# A minibinder against a mycobacterial YCII-related protein

A glycine, with no side chain to shield its backbone, sits in a loop at the binding site of this YCII-related domain-containing protein from Mycobacteriaceae. Nearby, a helical stretch offers leucines, an alanine and charged side chains. All structures and outcomes here were computed, and none was measured.

Target: MTRYLIECTIDETRLELLAAKRAEHYEFLIAHRDQIVFGGPARAEEGGPPQTMVMVVEVASTQEARRFIADEPYNRSGSFSKVAVRPWSQVIPELTSRSLQTTLESARSAEGGSGE

Starting binder (76 residues): GPEFREKLRRAWIEYQRASEKGELTVEFLQRAVERIKALLELAKREGATELELRRIRYKLTVVQQDLAGAEARARQ

The binder's helix 1 met the loop around that glycine, the target's Gly47, while helix 3 ran along the target from Glu12 to Arg22 and also reached the loop. Each design mutated the parent sequence, meaning the best binder up to that point.

## Helix 3 beside the target's Leu15

The first design changed Arg54 to Thr, and predicted binding deteriorated relative to the parent sequence. The arginine had rested against the target's Thr13 and Leu15. Threonine kept only Leu15, probably because it was too short to span both.

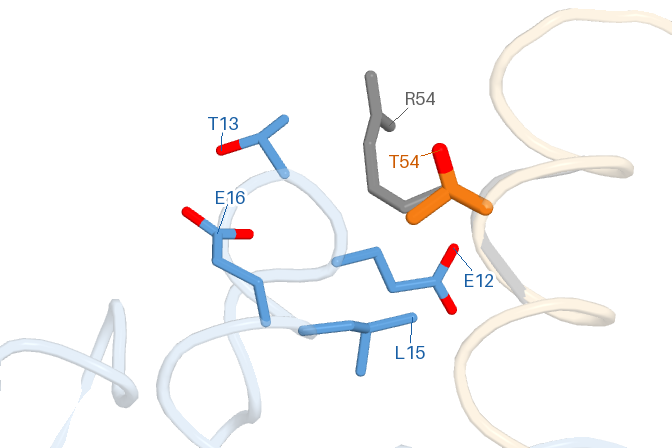
Arg54 to Thr near the target's Thr13 and Leu15, with the old side chain gray, the new one orange and target residues blue. These views use one predicted model apiece and draw its polar contacts as dashes; the text follows the consensus of the predictions, so the two can differ.

Arg55 to Leu with Tyr58 to Trp gave a variant predicted to bind more weakly than the parent sequence. Leucine touched the target's Leu15 and Pro49 but could not replace the salt bridge to Glu12. Tryptophan retained the target's Leu15 and Pro50 while losing Leu18 and Ala19. Either mutation could have been responsible.

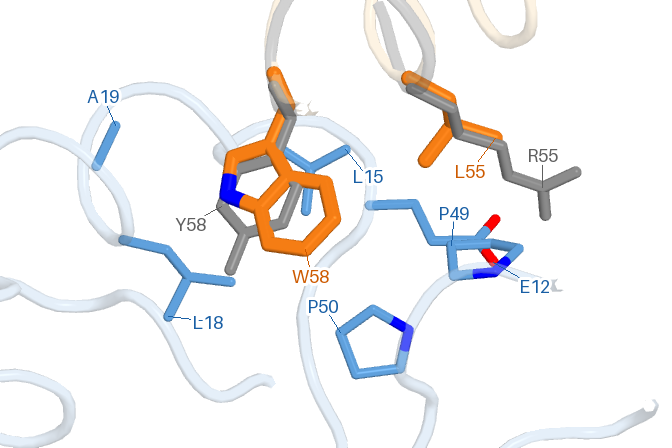
Arg55 to Leu and Tyr58 to Trp near the target's Glu12, Leu15, Pro49 and Pro50.

For Arg54 to Leu, the modelled interface bound worse. Leucine kept the target's Thr13 and reached Glu16, but let go of Leu15. Like threonine, it preserved only part of the arginine's footprint.

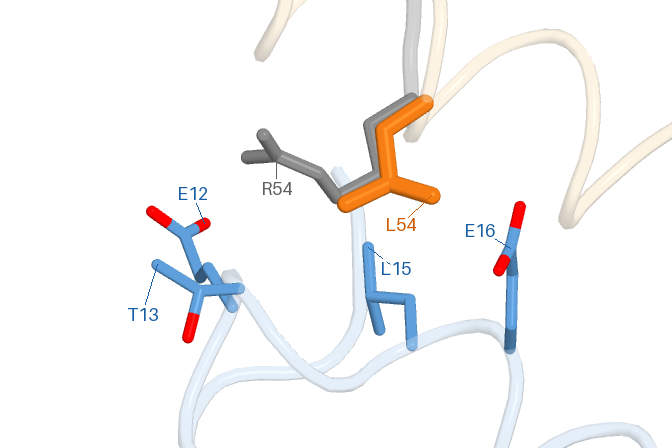
Arg54 to Leu near the target's Thr13, Leu15 and Glu16.

Against the parent sequence, Arg54 to Asn, Arg55 to Leu and Tyr58 to Asp together lost heavily on predicted binding. The binder could not be placed reliably, so its new contacts were unknown. Removing a salt bridge and putting a charge where a ring had covered a nonpolar patch were both plausible costs.

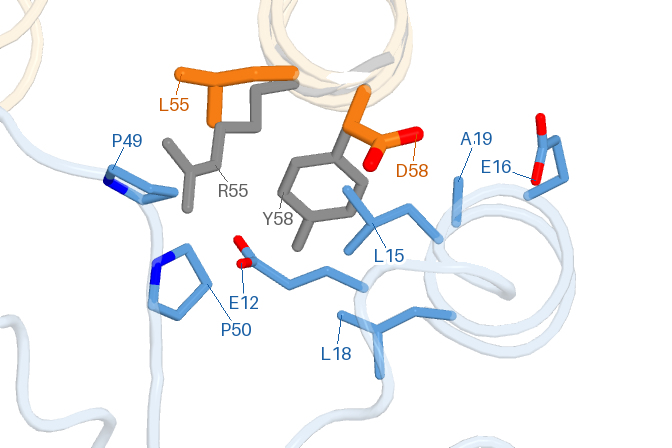
Arg55 to Leu and Tyr58 to Asp, overlaid on the earlier pose near the target's Glu12, Leu15 and Pro50.

## The target's Glu12, Glu16 and Arg43

With Gln16 to Ile, Arg54 to Ile and Arg55 to Lys, predicted binding improved, and this design became the parent sequence. In helix 1, Ile16 settled against the target's Arg43, which glutamine had only grazed. Lys55 preserved the salt bridge to the target's Glu12. Ile54 made little contact, but the binder's Arg57 gained a salt bridge to the target's Glu16, and Tyr58 traded the target's Leu18 for Pro49. No single mutation could be credited.

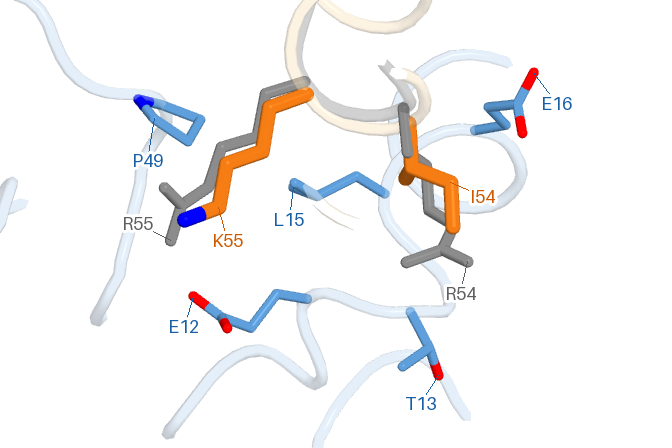
Arg54 to Ile and Arg55 to Lys near the target's Glu12, Glu16 and Pro49.

Ile13 to Val with Ile54 to Asn was predicted to bind far more weakly, and no dependable pose emerged. The binder's Ile13 had lain against the target's Glu46 and Gly47. Shortening it may have loosened that contact, though the polar residue at 54 could equally have mattered.

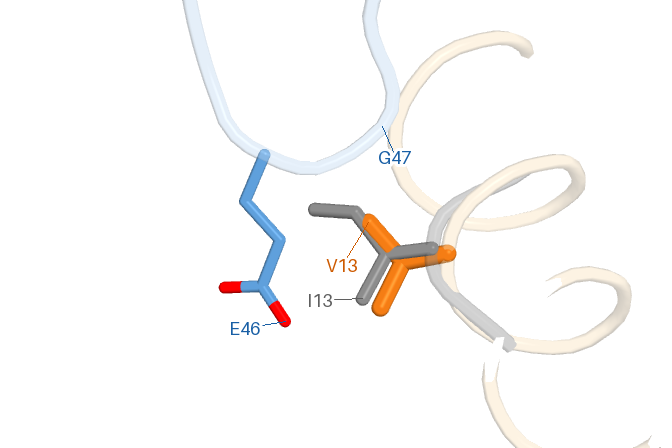
Ile13 to Val beside the target's Glu46 and Gly47.

For Ile16 to Glu with Ile54 to Arg, the computed interface bound much worse. The new glutamate formed a salt bridge with the target's Arg43, while Arg54 bridged to the target's Glu16 and hydrogen-bonded to its Thr13 backbone. However, the binder's Arg57 lost its own bridge, and Tyr58 moved from the target's Pro49 back to Leu18. Exposed charge pairs must give up bound water, so they may have repaid less than the contacts they replaced.

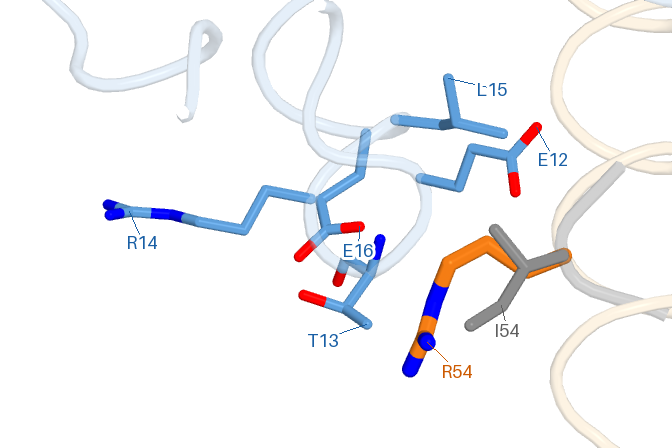
Ile54 to Arg near the target's Thr13, Leu15 and Glu16.

## Helix 3 across the target's Ala19

Val62 to Ile came out ahead of the parent sequence on predicted binding and was carried forward. Valine had touched only the target's Arg22, whereas isoleucine reached Ala19 as well. Its extra carbon probably filled a small gap.

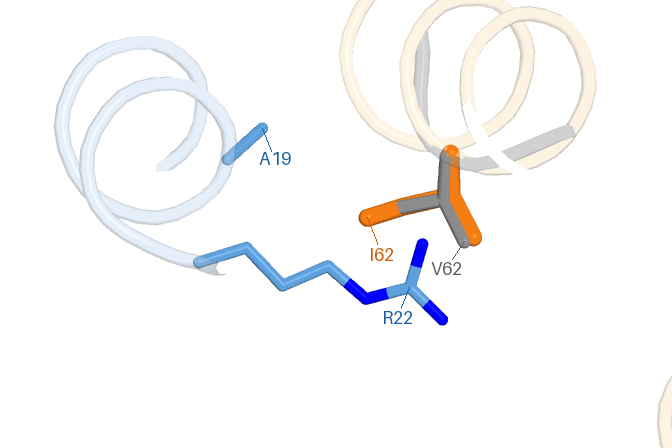
Val62 to Ile beside the target's Ala19 and Arg22.

After Leu51 to His, Arg57 to Tyr and Tyr58 to Met, predicted binding deteriorated sharply, and the binder's position became uncertain. The design altered a contact with the target's Glu12, removed the charge paired with its Glu16, and took away the ring lying across its Leu15, Ala19, Pro49 and Pro50. These costs could not be separated.

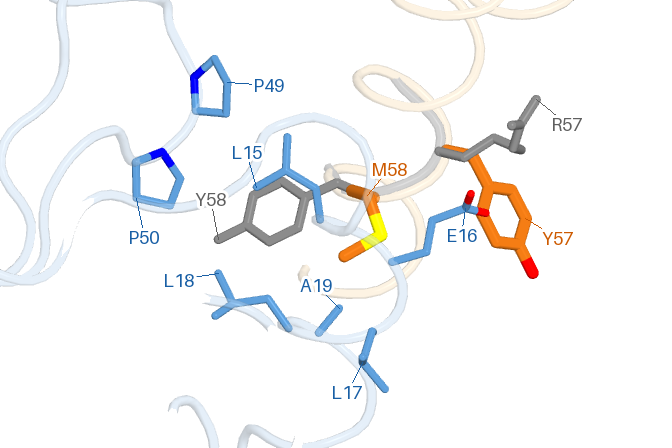
Arg57 to Tyr and Tyr58 to Met, overlaid on the earlier pose near the target's Leu15, Glu16 and Pro50.

## Helix 1 at the glycine loop

Arg9 to Ser with Arg10 to Gln was predicted to bind more tightly and became the parent sequence. Position 9 only brushed the target's Gly47 before and after, and position 10 made no lasting contact. Elsewhere, the binder's Trp12 gained a hydrogen bond to the target's Gly48 backbone, while Arg17 lost a salt bridge to the target's Glu46. The benefit was probably indirect, perhaps a small shift of helix 1.

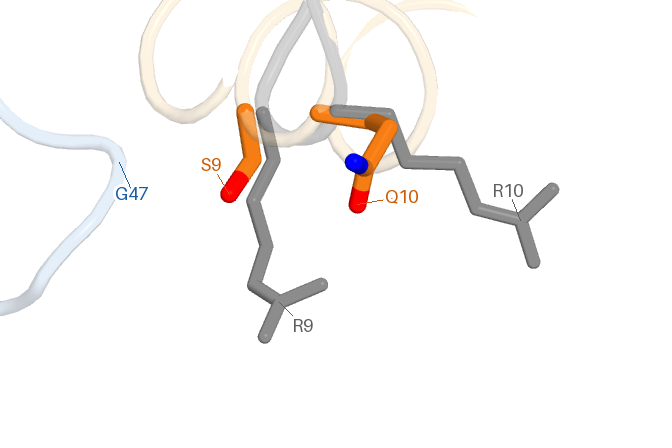
Arg9 to Ser and Arg10 to Gln, shown with the target's Gly47.

## The start of helix 3

For Leu51 to Ile, Ile54 to Arg and Lys55 to Arg, the modelled interface bound far worse. Ile51 only skimmed the target's Glu12 and Thr13, where leucine had sat snugly. Arg54 touched the target's Thr13, and Arg55 kept the lysine's contacts. The binder lost both the Trp12 hydrogen bond and the Arg57 salt bridge. That bridge had now vanished both times Arg54 returned, suggesting that the two arginines interfered with each other.

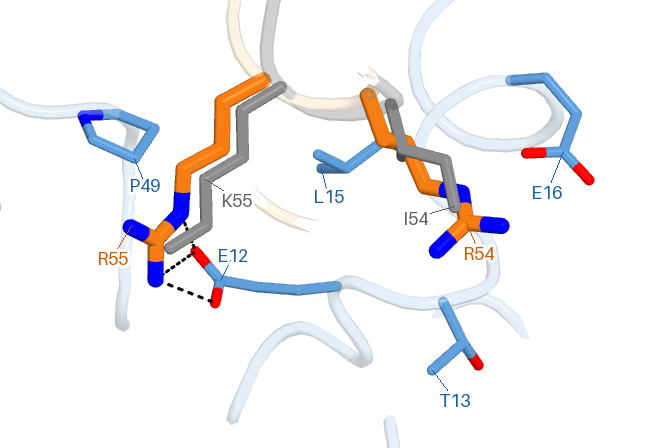
Ile54 to Arg and Lys55 to Arg near the target's Glu12, Thr13 and Glu16.

## The target's backbone at Gly48 and Ala19

Against the parent sequence, Trp12 to Phe lost by a wide margin on predicted binding. Phenylalanine still lay against the target's Gly47, but lacked the indole NH to bond with Gly48. The binder's Lys59 also lost its hydrogen bond to the target's Gly47, and Ile16 left the target's Arg43. Tryptophan appeared to help seat the whole loop.

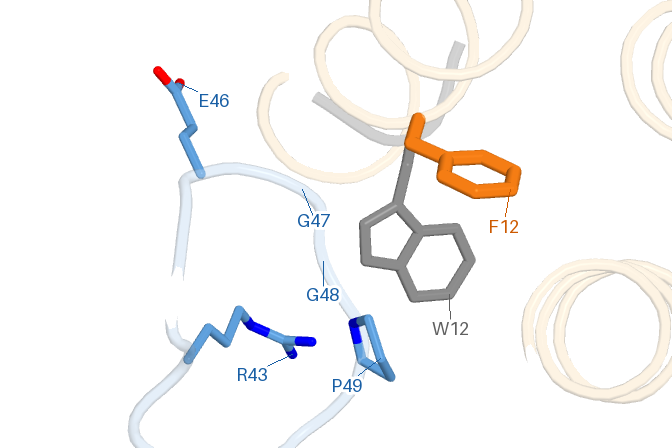
Trp12 to Phe beside the target's Arg43, Gly47 and Gly48.

With Gln65 to Arg, predicted binding fell steeply, and no trustworthy placement was found. The glutamine, in helix 3, had hydrogen-bonded to the target's Arg22 and to its Ala19 backbone. An amide can both donate and accept hydrogen bonds, whereas arginine only donates and would probably repel the target's arginine.

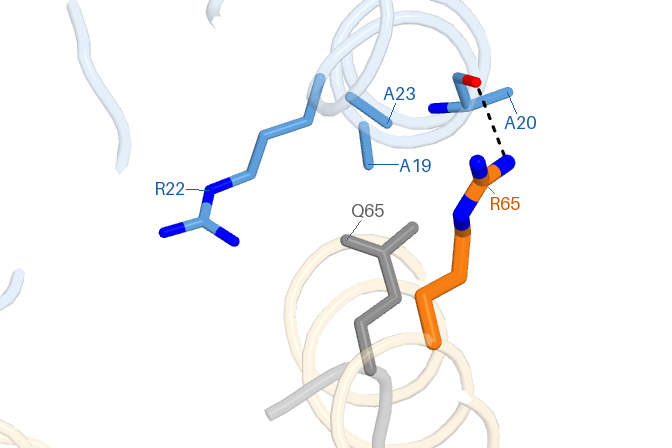
Gln65 to Arg near the target's Ala19 and Arg22.

## Around the target's Gly47

The Ser9 to Arg variant was predicted to bind more weakly than the parent sequence. Both side chains merely brushed the target's Gly47, so contacts did not explain the result. This reversal did show that serine contributed to the predicted binding in its own right.

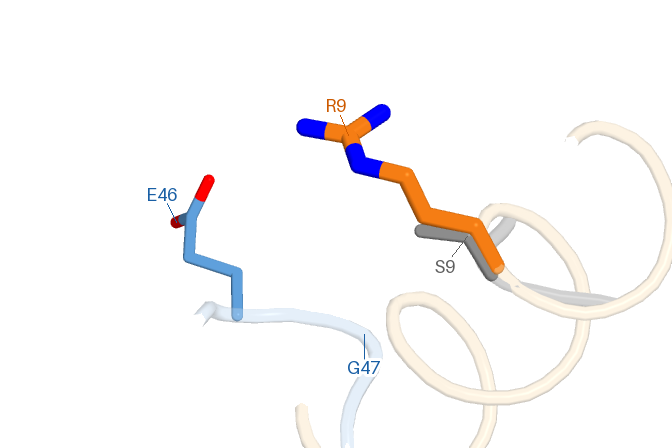
Ser9 to Arg near the target's Glu46 and Gly47.

For Ser9 to Arg with Trp12 to Phe, the computed interface bound worse. The hydrogen bond to the target's Gly48 disappeared again, and the binder's Arg17 regained its bridge to the target's Glu46. The drop was smaller than with Phe12 alone, so the costs did not simply add.

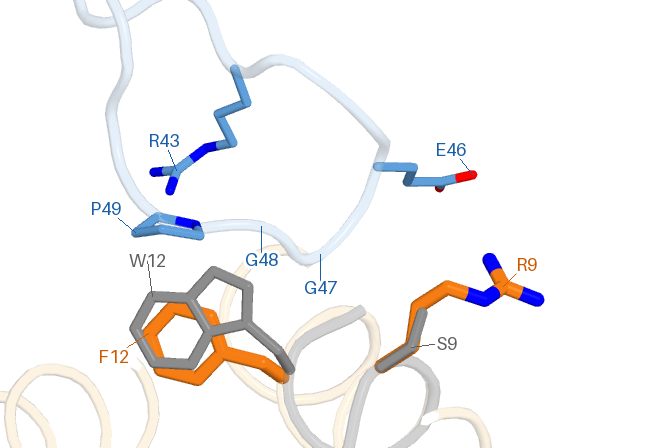
Ser9 to Arg and Trp12 to Phe near the target's Glu46, Gly47 and Gly48.

Trp12 to Phe with Ala72 to Lys fell far behind the parent sequence on predicted binding. Position 72, in helix 3, had no persistent target contact with either side chain. The bond to the target's Gly48 was lost, and the binder's Ile16 again left the target's Arg43. Phe12 had caused a large loss by itself and was the likelier cause.

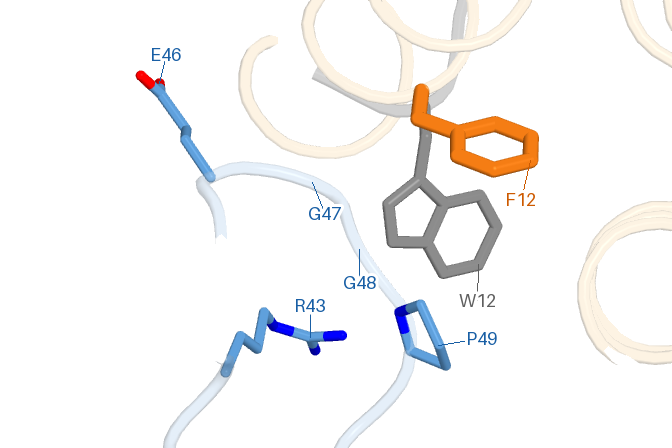
Trp12 to Phe beside the target's Arg43, Gly47 and Gly48.

## The patch of leucine and prolines

With Ile54 to Met and Tyr58 to Phe, predicted binding deteriorated greatly, and the binder had no well-defined position. Ile54 had touched the target only lightly, while Tyr58 had covered its Leu15, Ala19, Pro49 and Pro50. Phenylalanine removed just a hydroxyl, with no identified bond to the target, so the earlier contacts left this loss unexplained.

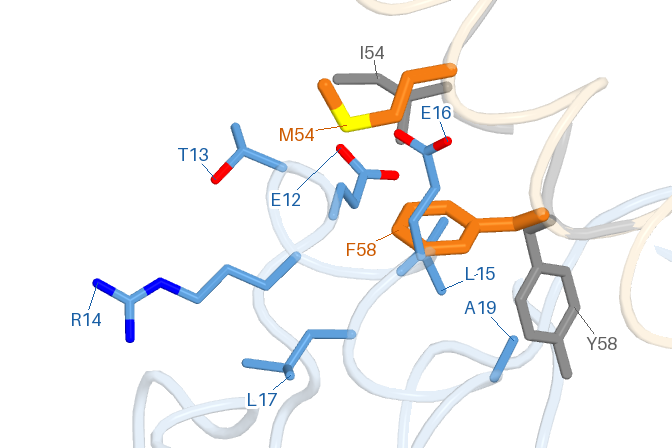
Ile54 to Met and Tyr58 to Phe, overlaid on the earlier pose near the target's Thr13, Leu15 and Ala19.

## What the target wants from a binder

The best design carried Ser9, Gln10, Ile16, Ile54, Lys55 and Ile62. It had a confidently modelled interface and far better predicted binding than the start.

Final binder: GPEFREKLSQAWIEYIRASEKGELTVEFLQRAVERIKALLELAKREGATELELIKIRYKLTIVQQDLAGAEARARQ

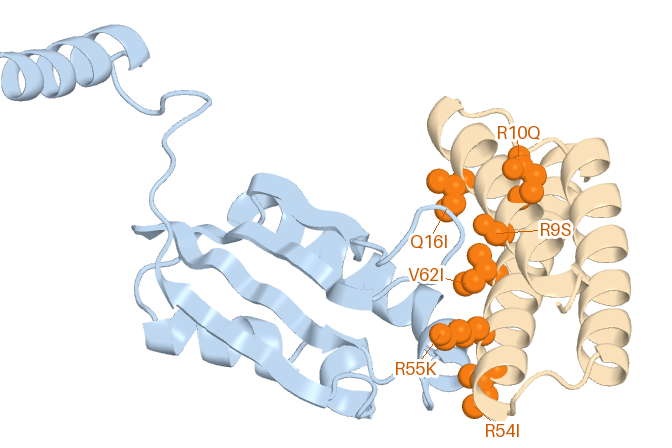
The final complex, with the target pale blue, the binder pale orange and side chains that differ from the start as orange spheres.

At the glycine loop, the predictions favored binder residues that fitted against exposed backbone: Trp12 bonding to the target's Gly48, Lys59 bonding to its Gly47, and nonpolar Ile13 and Ile16 alongside. Serine was preferred to arginine at 9.

Along helix 3, they favored a nonpolar center with polar partners around it. Tyr58 covered the target's Leu15 and prolines, Ile62 spanned its Ala19 and Arg22, and Leu51 met its Glu12 and Thr13. Positive side chains at 55 and 57 paired with the target's Glu12 and Glu16, while the binder's Gln65 and Asp66 engaged the target's Arg22.

The clearest substitutions to avoid were phenylalanine at 12 and arginine at 65. Every design that replaced Tyr58 or Ile54 also fared worse, though always alongside other mutations. Above all, the predictions did not favor adding salt bridges at the expense of an existing fit.